The target was the NIF system FeS cluster assembly NifU N-terminal domain-containing protein from Nevskiaceae.

Target sequence: MSAPNAYGYPGPIWARFSAPTHVGDLDRPQGRLLLVEVGSPSAKSLLRLQLDLVDGGVAAARFKAYGCPTTIAVGEWLAAWLEHNTVARWPDLHAMQIREALEIPDDRAHCALMGEDAVRALHQQVAA

Starting nanobody, numbered sequentially along its chain: EVQLVESGGGLVQAGGSLRLSCVASGIDIKDRYLAWYRQPPGNERDWVATIYEEAIAVADSVKGRFTVSRDNAKNTLYLQMNSLEPEDTATYYCWDLFSQIWGQGTLVTVSS

The two are predicted to dock like this:
């Protein structure tokens, strides 16, 4: 159930915007460090993901972002999703899945696309 | 280089008010996700409030008592604390999401 807020954001977005738990940099990765950025700070729309890949699984993921609260929420959702999904599952992630999980409205669909783009770019790095 | 410097802490009696300041340099606060956290003695840091663009979120434990504002011309973030209770005793920190920089903190002690 989405609790209303004074700004009209869906509950899943507001919860993750308010107090995200996956923000920042990895301090001491144990495996292979992967990092991707999509967007740019000058466009006021940037999502950066950093993760510690160990044996095809993600031991920890972190994000940084510029953008609206929806961009923050996508970063938080993705970092958590990566921690629970092995590399084999990454091609299965699509923007619509992100949109449905966060209840992202049509006028913010680009935030979900940024999330999909970030995971695709991470997957390409794994093959390298 | 990003720096955040908190001030305004001190000793205050229960029911009182205090305004904390966080002066930023190396960033423009109007463009940043900024938050107040607090660390009660012997405990972990707890989230207090967040401001980003026009959106402000406040923890349930302080909702209605604490408010967040900023003065862009002074590049300063404020935390107005009203109806203070002894459980609000903590070191208060401001924090910038993108740089991951914390201030050094300012101690608030609320006596009964």
């Amino acid at each position: 159930m989405s609790a209303p807020n004074a700004y009209g954001y869906p509950g899943p977005i507001w919860a993750r915007f308010s107090a995200p738990t996956h923000v920042g940099d990895l301090d001491r990765p144990q495996g292979r460090l992967l990092l991707v950025e999509v967007g740019s700070p000058s466009a006021k729309s940037l999502l950066r993901l950093q993760l510690d890949l160990v044996d095809g699984g993600v031991a920890a993921a972190r994000f940084k972002a510029y953008g609206c609260p929806t961009t923050i929420a996508v970063g938080e959702w993705l970092a958590a999703w990566l921690e629970h999904n092995t590399v084999a599952r990454w091609p299965d992630l699509h923007a619509m899945q992100i949109r449905e999980a966060l209840e992202i409205p049509d006028d913010r669909a680009h935030c979900a696309l940024m999330g999909e783009d970030a995971v695709r770019a991470l997957h390409q790095q794994v093959a390298a | 280089e990003v720096q955040l410097v908190e001030s305004g802490g001190g000793l205050v009696q229960a029911g009182g008010s205090l305004r904390l300041s966080c002066v930023a340099s190396g960033i423009d606060i109007k463009d940043r996700y900024l938050a107040w956290y607090r660390q009660p003695p012997g405990n972990e840091r707890d989230w207090v409030a967040t401001i980003y663009e026009e959106a402000i979120a406040v923890a349930d434990s302080v909702k209605g008592r604490f408010t967040v504002s900023r003065d862009n011309a002074k590049n300063t973030l404020y935390l107005q604390m009203n109806s203070l209770e002894p459980e609000d005793t903590a070191t208060y920190y401001c924090w910038d999401l993108f740089s991951q920089i914390w201030g050094q903190g300012t101690l608030v002690t609320v006596s009964s």

All structures and binding effects here were computed, and it would take experiments to confirm them.

Once A55L was introduced into CDR2, the binder was predicted to hold the target far more tightly. The starting design had no reliable binding pose, but Leu55 lay against the target's Tyr7, Tyr9, Trp14, Phe17 and Pro69. This largely aromatic patch suits a hydrophobic side chain, and leucine probably filled space that alanine's methyl group could not reach. The variant became the running best.

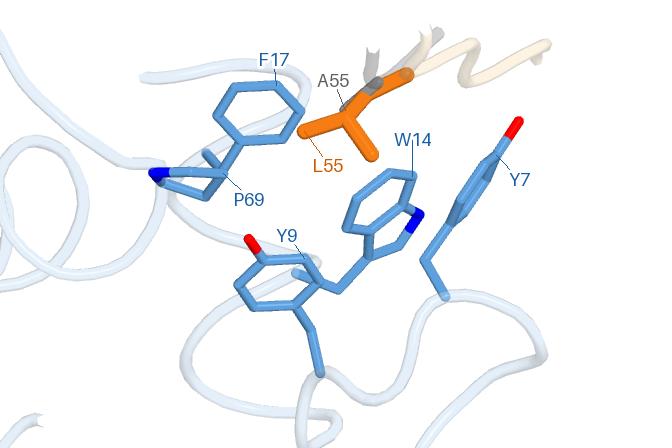
A55L, with the old side chain in gray, the new one in orange, and the target's Tyr7, Tyr9, Trp14, Phe17 and Pro69 in blue. Each close-up shows one of several predicted models, with close polar atoms joined by dashes; the text counts only contacts that most of the models share.

The L55I variant's engagement with the target likely faded. Isoleucine touched the same target residues as leucine, and the binder even added contacts, from Tyr52 to Cys68, from Gln100 to Lys64, and from the Glu54 backbone to Tyr7. The contacts therefore did not explain the decline, though isoleucine's branch near the backbone may have fitted less comfortably. Leu55 stayed.

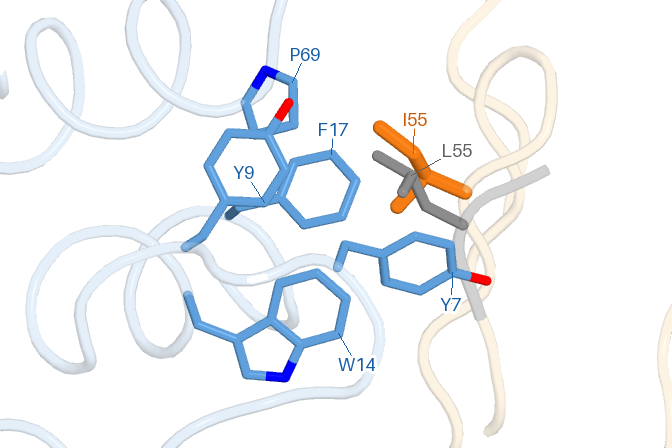
L55I beside the target's Tyr7, Tyr9, Trp14, Phe17 and Pro69.

All told, the F98T variant, altered in CDR3, was predicted to bind much more weakly. Phe98 had only grazed the target's strand residues Lys64 and Ala65, yet with threonine there the binder had no dependable pose. So light a contact hardly accounted for so large an effect. Phenylalanine was kept.

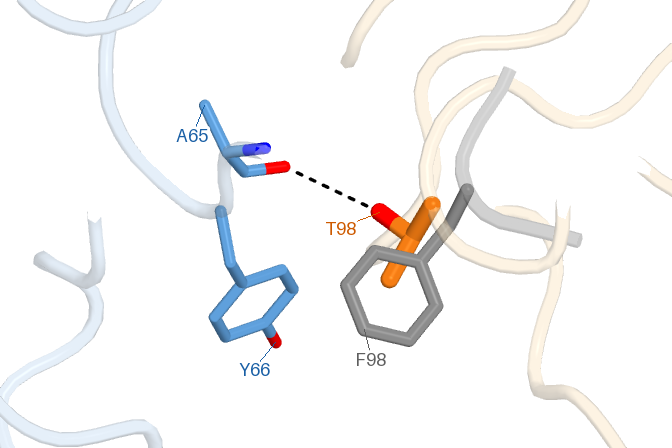
F98T near the target's Ala65 and Tyr66.

With T50D in CDR2, the modelled binder held the target far more loosely. Thr50 had hydrogen-bonded to the backbone of the target's Ser18, and with aspartate no clear pose emerged. A small, neutral hydroxyl suits a backbone partner, whereas a charged group is probably costly to bury there. Thr50 remained.

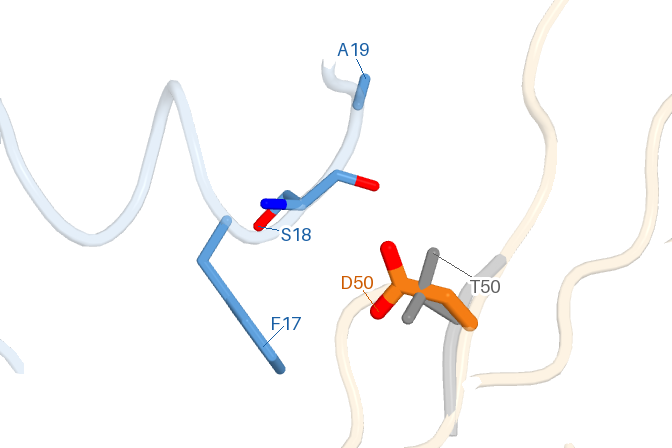
T50D laid onto the earlier design's pose, with the target's Phe17, Ser18 and Ala19.

The L55D variant's predicted engagement fell sharply. Leucine's packing against the target's aromatic patch gave way to no reliable pose at all. Aspartate is shorter and charged, and those rings presumably offered little to replace the water it would have to shed. The running best still carried A55L alone.

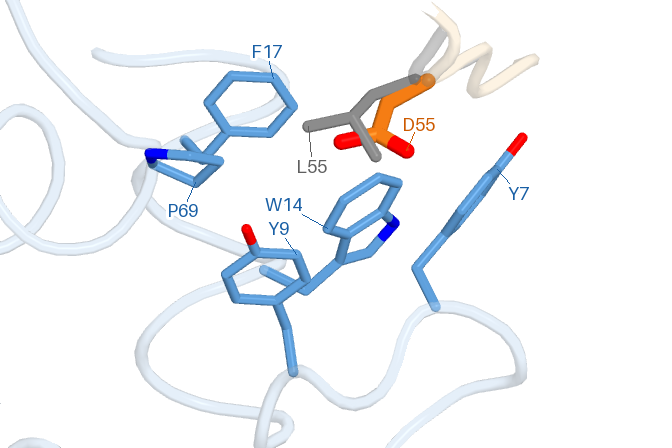
L55D laid onto the earlier design's pose, among the target's Tyr7, Tyr9, Trp14, Phe17 and Pro69.

Overall, the R32G variant was computed to bind more strongly. Neither arginine nor glycine at this CDR1 position made a lasting contact with the target, so any benefit appeared indirect. Glycine may have let the loop settle around the binder's neighbouring Tyr33, but the contacts could not show that. A55L+R32G became the running best.

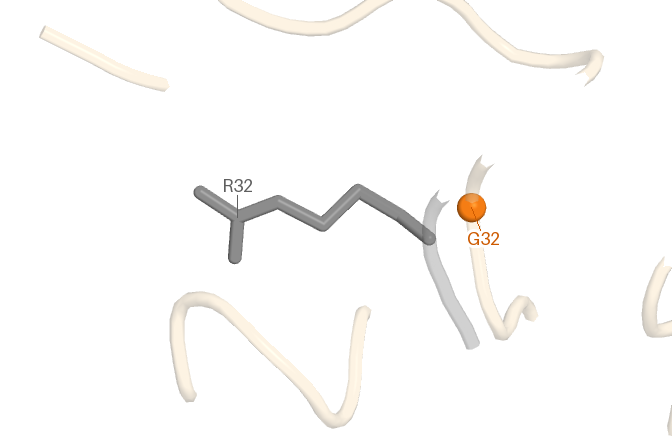
R32G, with no target residue close enough to be drawn.

When L55I was made on this new background, the binder was predicted to hold on far more loosely. Isoleucine again met the same patch as leucine, while the binder's Tyr52 gained packing on Gly67 and its Phe98 on Ala65. The contacts gave no reason for the loss, a reminder that touching more residues need not mean fitting better. Leucine was retained.

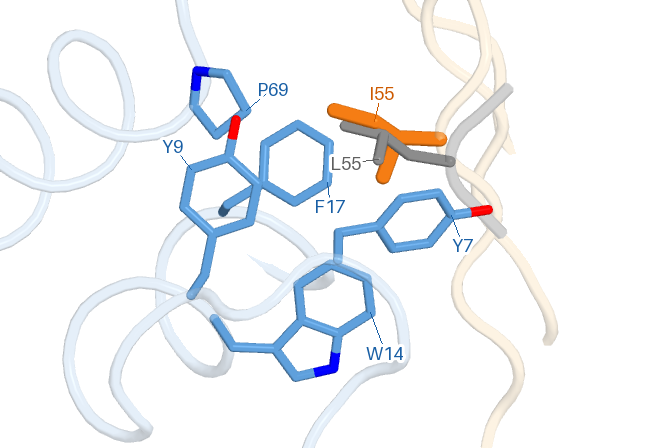
L55I with the target's Tyr7, Tyr9, Trp14, Phe17 and Pro69.

The Y33M variant's engagement likely dropped steeply. In CDR1, Tyr33 had packed against the target's Phe17 and Ile72 and hydrogen-bonded to the backbone of Phe17 and Ser18. With methionine, the binder found no convincing pose. That flexible side chain has neither a ring nor a hydroxyl, and this variant could not tell which was missed more. Tyr33 stayed.

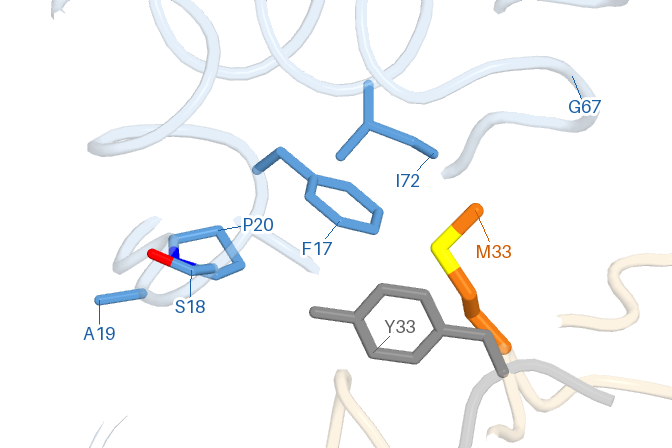
Y33M near the target's Phe17, Ser18, Pro20 and Ile72.

On balance, the Q100S variant was predicted to bind more strongly. Gln100 in CDR3 had rested on the target's loop residues Val23 and Gly24, whereas serine only brushed these and Lys64. Meanwhile, the binder's Phe98 gained packing on Ala65, so the smaller side chain perhaps let CDR3 sit closer to that strand. The running best was now A55L+R32G+Q100S.

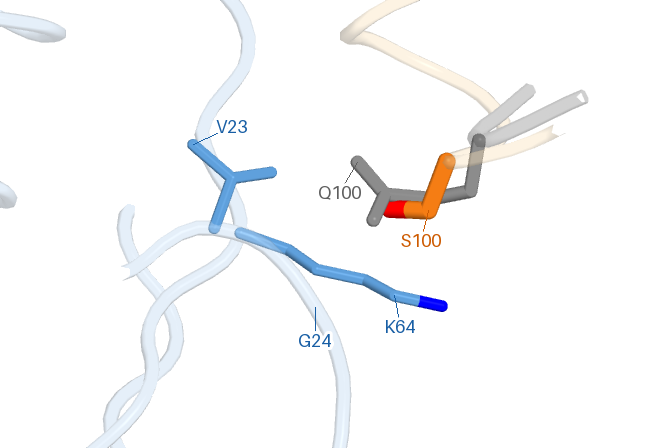
Q100S beside the target's Val23, Gly24 and Lys64.

Once L55I was added to that design, the computed binding became much looser. Isoleucine kept leucine's contacts with the target's Tyr7, Tyr9, Trp14 and Phe17 but lost Pro69. That loss could not be the whole explanation, since isoleucine had also fared worse while touching Pro69. Side-chain shape seemed to matter as well as hydrophobicity, and Leu55 remained.

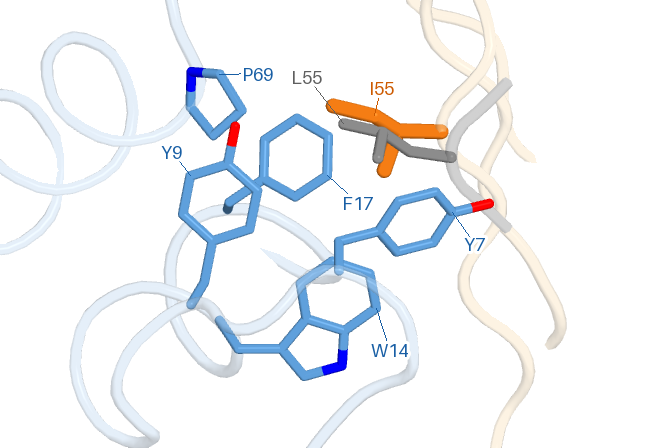
L55I against the target's Tyr7, Tyr9, Trp14, Phe17 and Pro69.

The Y52H variant's engagement likely weakened. Tyr52 in CDR2 had packed on the target's Phe17 and hydrogen-bonded to the Gly67 backbone. Histidine kept the packing but not the bond, probably because it is shorter. Elsewhere, the binder's Leu97 gained a contact with Pro20, but Tyr33 lost its bond to Ser18, Leu55 left Tyr9, and Phe98 left Ala65. The substitution was not kept.

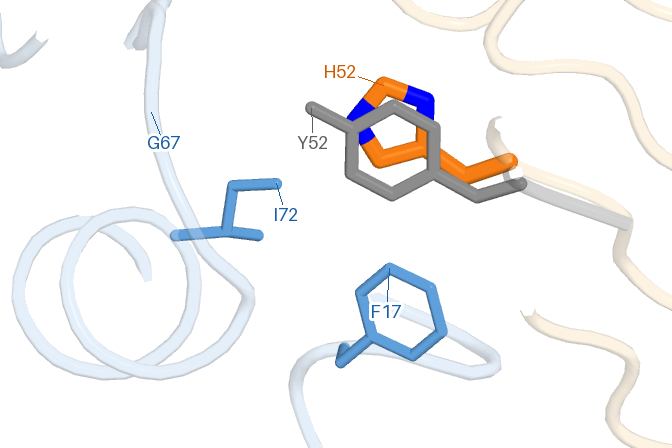
Y52H near the target's Phe17, Gly67 and Ile72.

All told, the F98S variant bound more weakly in the prediction. In the running best, Phe98 lay against the target's Ala65 and Tyr66, while serine made only a glancing contact with Lys64. A small polar group apparently could not cover the strand as the ring had. Phe98 stayed.

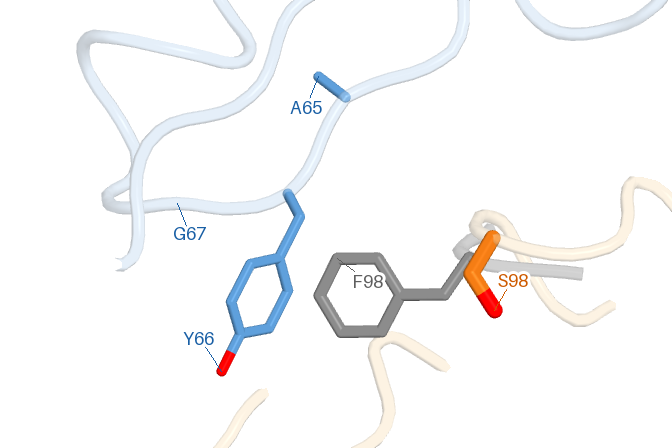
F98S beside the target's Ala65, Tyr66 and Gly67.

With Y33F in place, the binder was predicted to hold the target far more loosely. Phenylalanine preserved the packing on the target's Phe17 and Ile72 but made no hydrogen bonds to the backbone of Phe17 and Ser18. Because only the hydroxyl had been removed, this comparison pointed to that group as a major contributor. Tyrosine was retained.

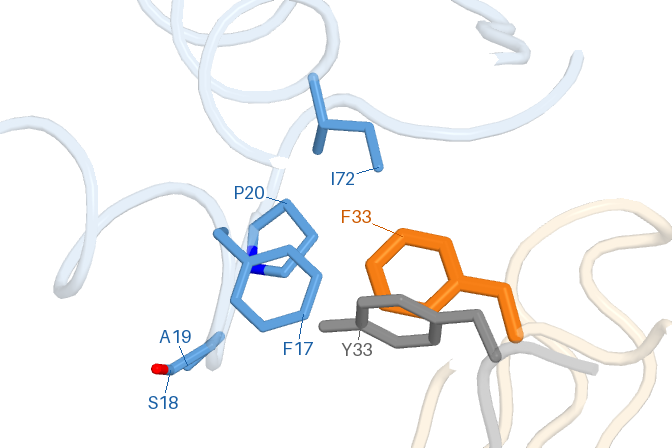
Y33F with the target's Phe17, Ser18 and Ile72.

The L55K variant's engagement likely fell away sharply. Where leucine had nestled among the target's rings, lysine left the binder without a reliable pose. Lysine can interact favorably with aromatic faces, but its poor showing alongside aspartate suggested that this patch disfavored either charge. The running best was unchanged.

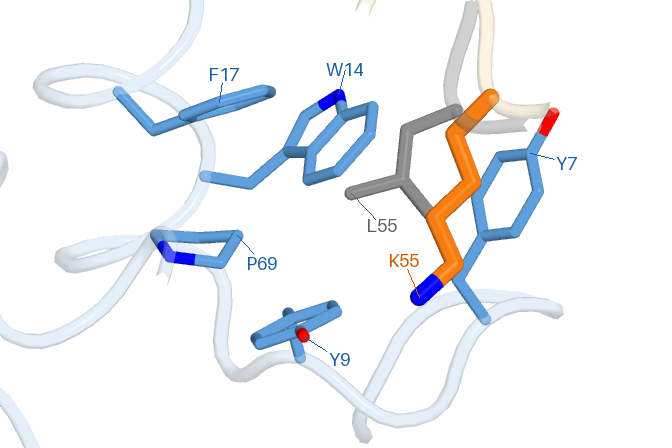
L55K laid onto the earlier design's pose, with the target's Tyr7, Tyr9, Trp14, Phe17 and Pro69.

Overall, the Y33D variant was computed to bind much more weakly. Tyrosine's packing and hydrogen bonding around the target's Phe17 were gone, and no clear pose replaced them. Aspartate is polar, but it lacks tyrosine's ring and reach and cannot ordinarily donate a hydrogen bond, so it probably filled neither role. Tyr33 remained.

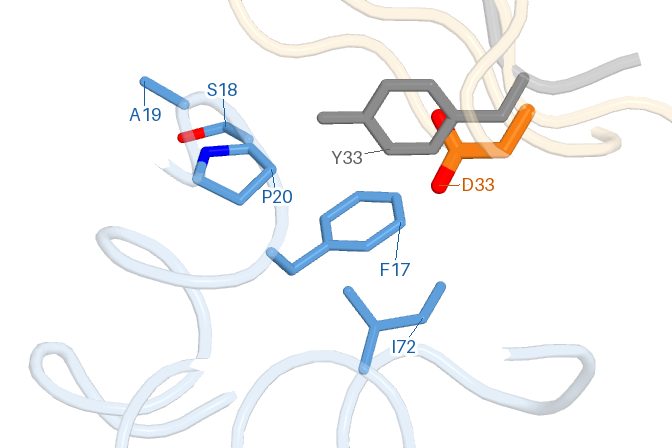
Y33D near the target's Phe17, Ser18 and Ile72.

Once T50R was introduced, the modelled binding loosened greatly. Threonine's bond to the target's Ser18 backbone disappeared along with any dependable pose. Arginine can donate hydrogen bonds, but it is long and charged. Taken with the aspartate result, this suggested a site suited to a compact, neutral side chain, and Thr50 was kept.

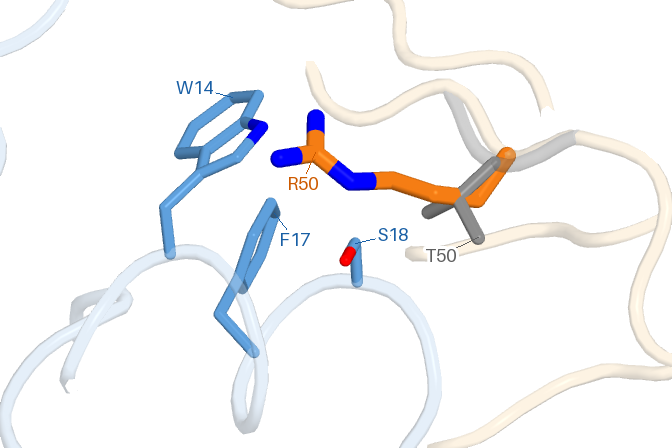
T50R laid onto the earlier design's pose, beside the target's Trp14, Phe17 and Ser18.

The F98N variant's engagement likely faded. Asparagine only skimmed the target's Lys64 and Ala65, giving up the ring's packing on Ala65 and Tyr66. Like threonine and serine, it was smaller and more polar than phenylalanine, which suggested that a broad nonpolar surface was useful here. Phe98 stayed.

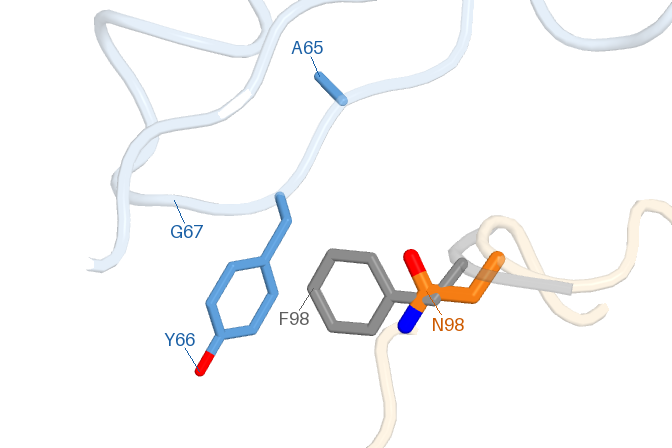
F98N with the target's Ala65, Tyr66 and Gly67.

All told, the I56W variant, altered in CDR2, was predicted to bind far more weakly. Ile56 had hydrogen-bonded through its backbone to the target's Tyr7, and with tryptophan no convincing pose remained. Any side chain could in principle preserve such a bond, so the bulky indole may have crowded the target or disturbed the local backbone. Isoleucine was retained.

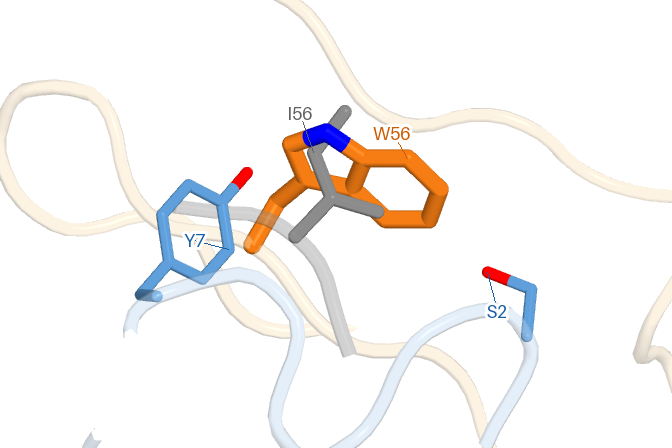
I56W near the target's Ser2 and Tyr7.

With Y52W, the binder was expected to hold the target much more loosely. Tryptophan spread over the target's Phe17, Gly67, Cys68 and Pro69, but tyrosine's hydrogen bond to the Gly67 backbone was lost, as was the bond from the binder's Tyr33 to Ser18. Histidine had lost the same bonds, suggesting that they mattered more than extra packing. The substitution was set aside.

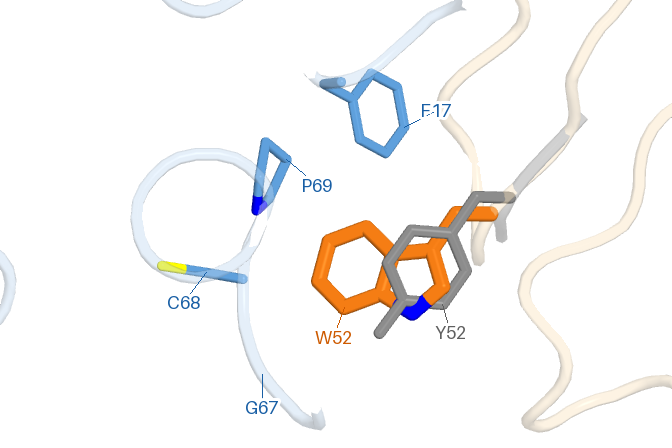
Y52W against the target's Phe17, Gly67, Cys68 and Pro69.

The best design overall was A55L+R32G+Q100S, which had a confidently modelled interface and was predicted to bind far better than the starting nanobody.

Final sequence: EVQLVESGGGLVQAGGSLRLSCVASGIDIKDGYLAWYRQPPGNERDWVATIYEELIAVADSVKGRFTVSRDNAKNTLYLQMNSLEPEDTATYYCWDLFSSIWGQGTLVTVSS

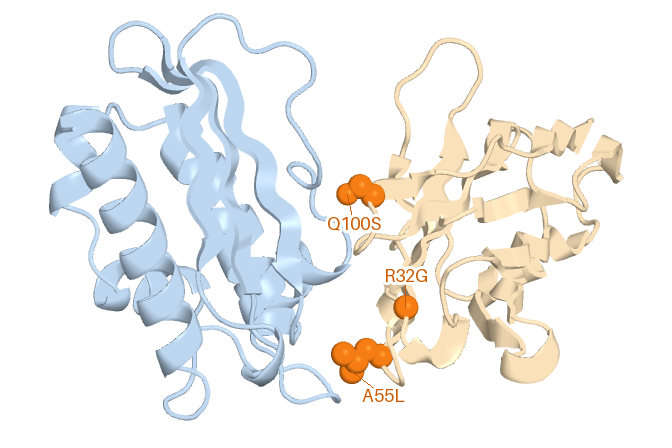
The whole final complex, with the target in pale blue, the binder in pale orange, and the side chains that differ from the start as orange spheres.

Above all, the predictions favored leucine at binder position 55, set into the target's patch of Tyr7, Tyr9, Trp14, Phe17 and Pro69. They also favored neutral hydroxyls placed against the target's backbone: Tyr33 at Phe17 and Ser18, Thr50 at Ser18, and Tyr52 at Gly67, with the tyrosine rings packing on Phe17. Phenylalanine at 98 suited the strand at Ala65 and Tyr66, and small residues did better at 32 and 100, probably for indirect reasons.

Around that core, the backbones of the binder's Glu54 and Ile56 bonded to Tyr7, and the framework residue Trp47 bonded to Ser18 and packed on Ser18 and Ala19. The binder's Ala57 met Trp14, its Trp95 met Pro20 and Val23, and its Leu97 met Val23. Of these supporting positions, only 56 was varied.

The predictions argued against charge at 33, 50 or 55, isoleucine at 55, tryptophan at 56 and small polar residues at 98. They also disfavored every replacement tried for Tyr33 or Tyr52, even other aromatic rings that kept the packing but lost the hydrogen bonds.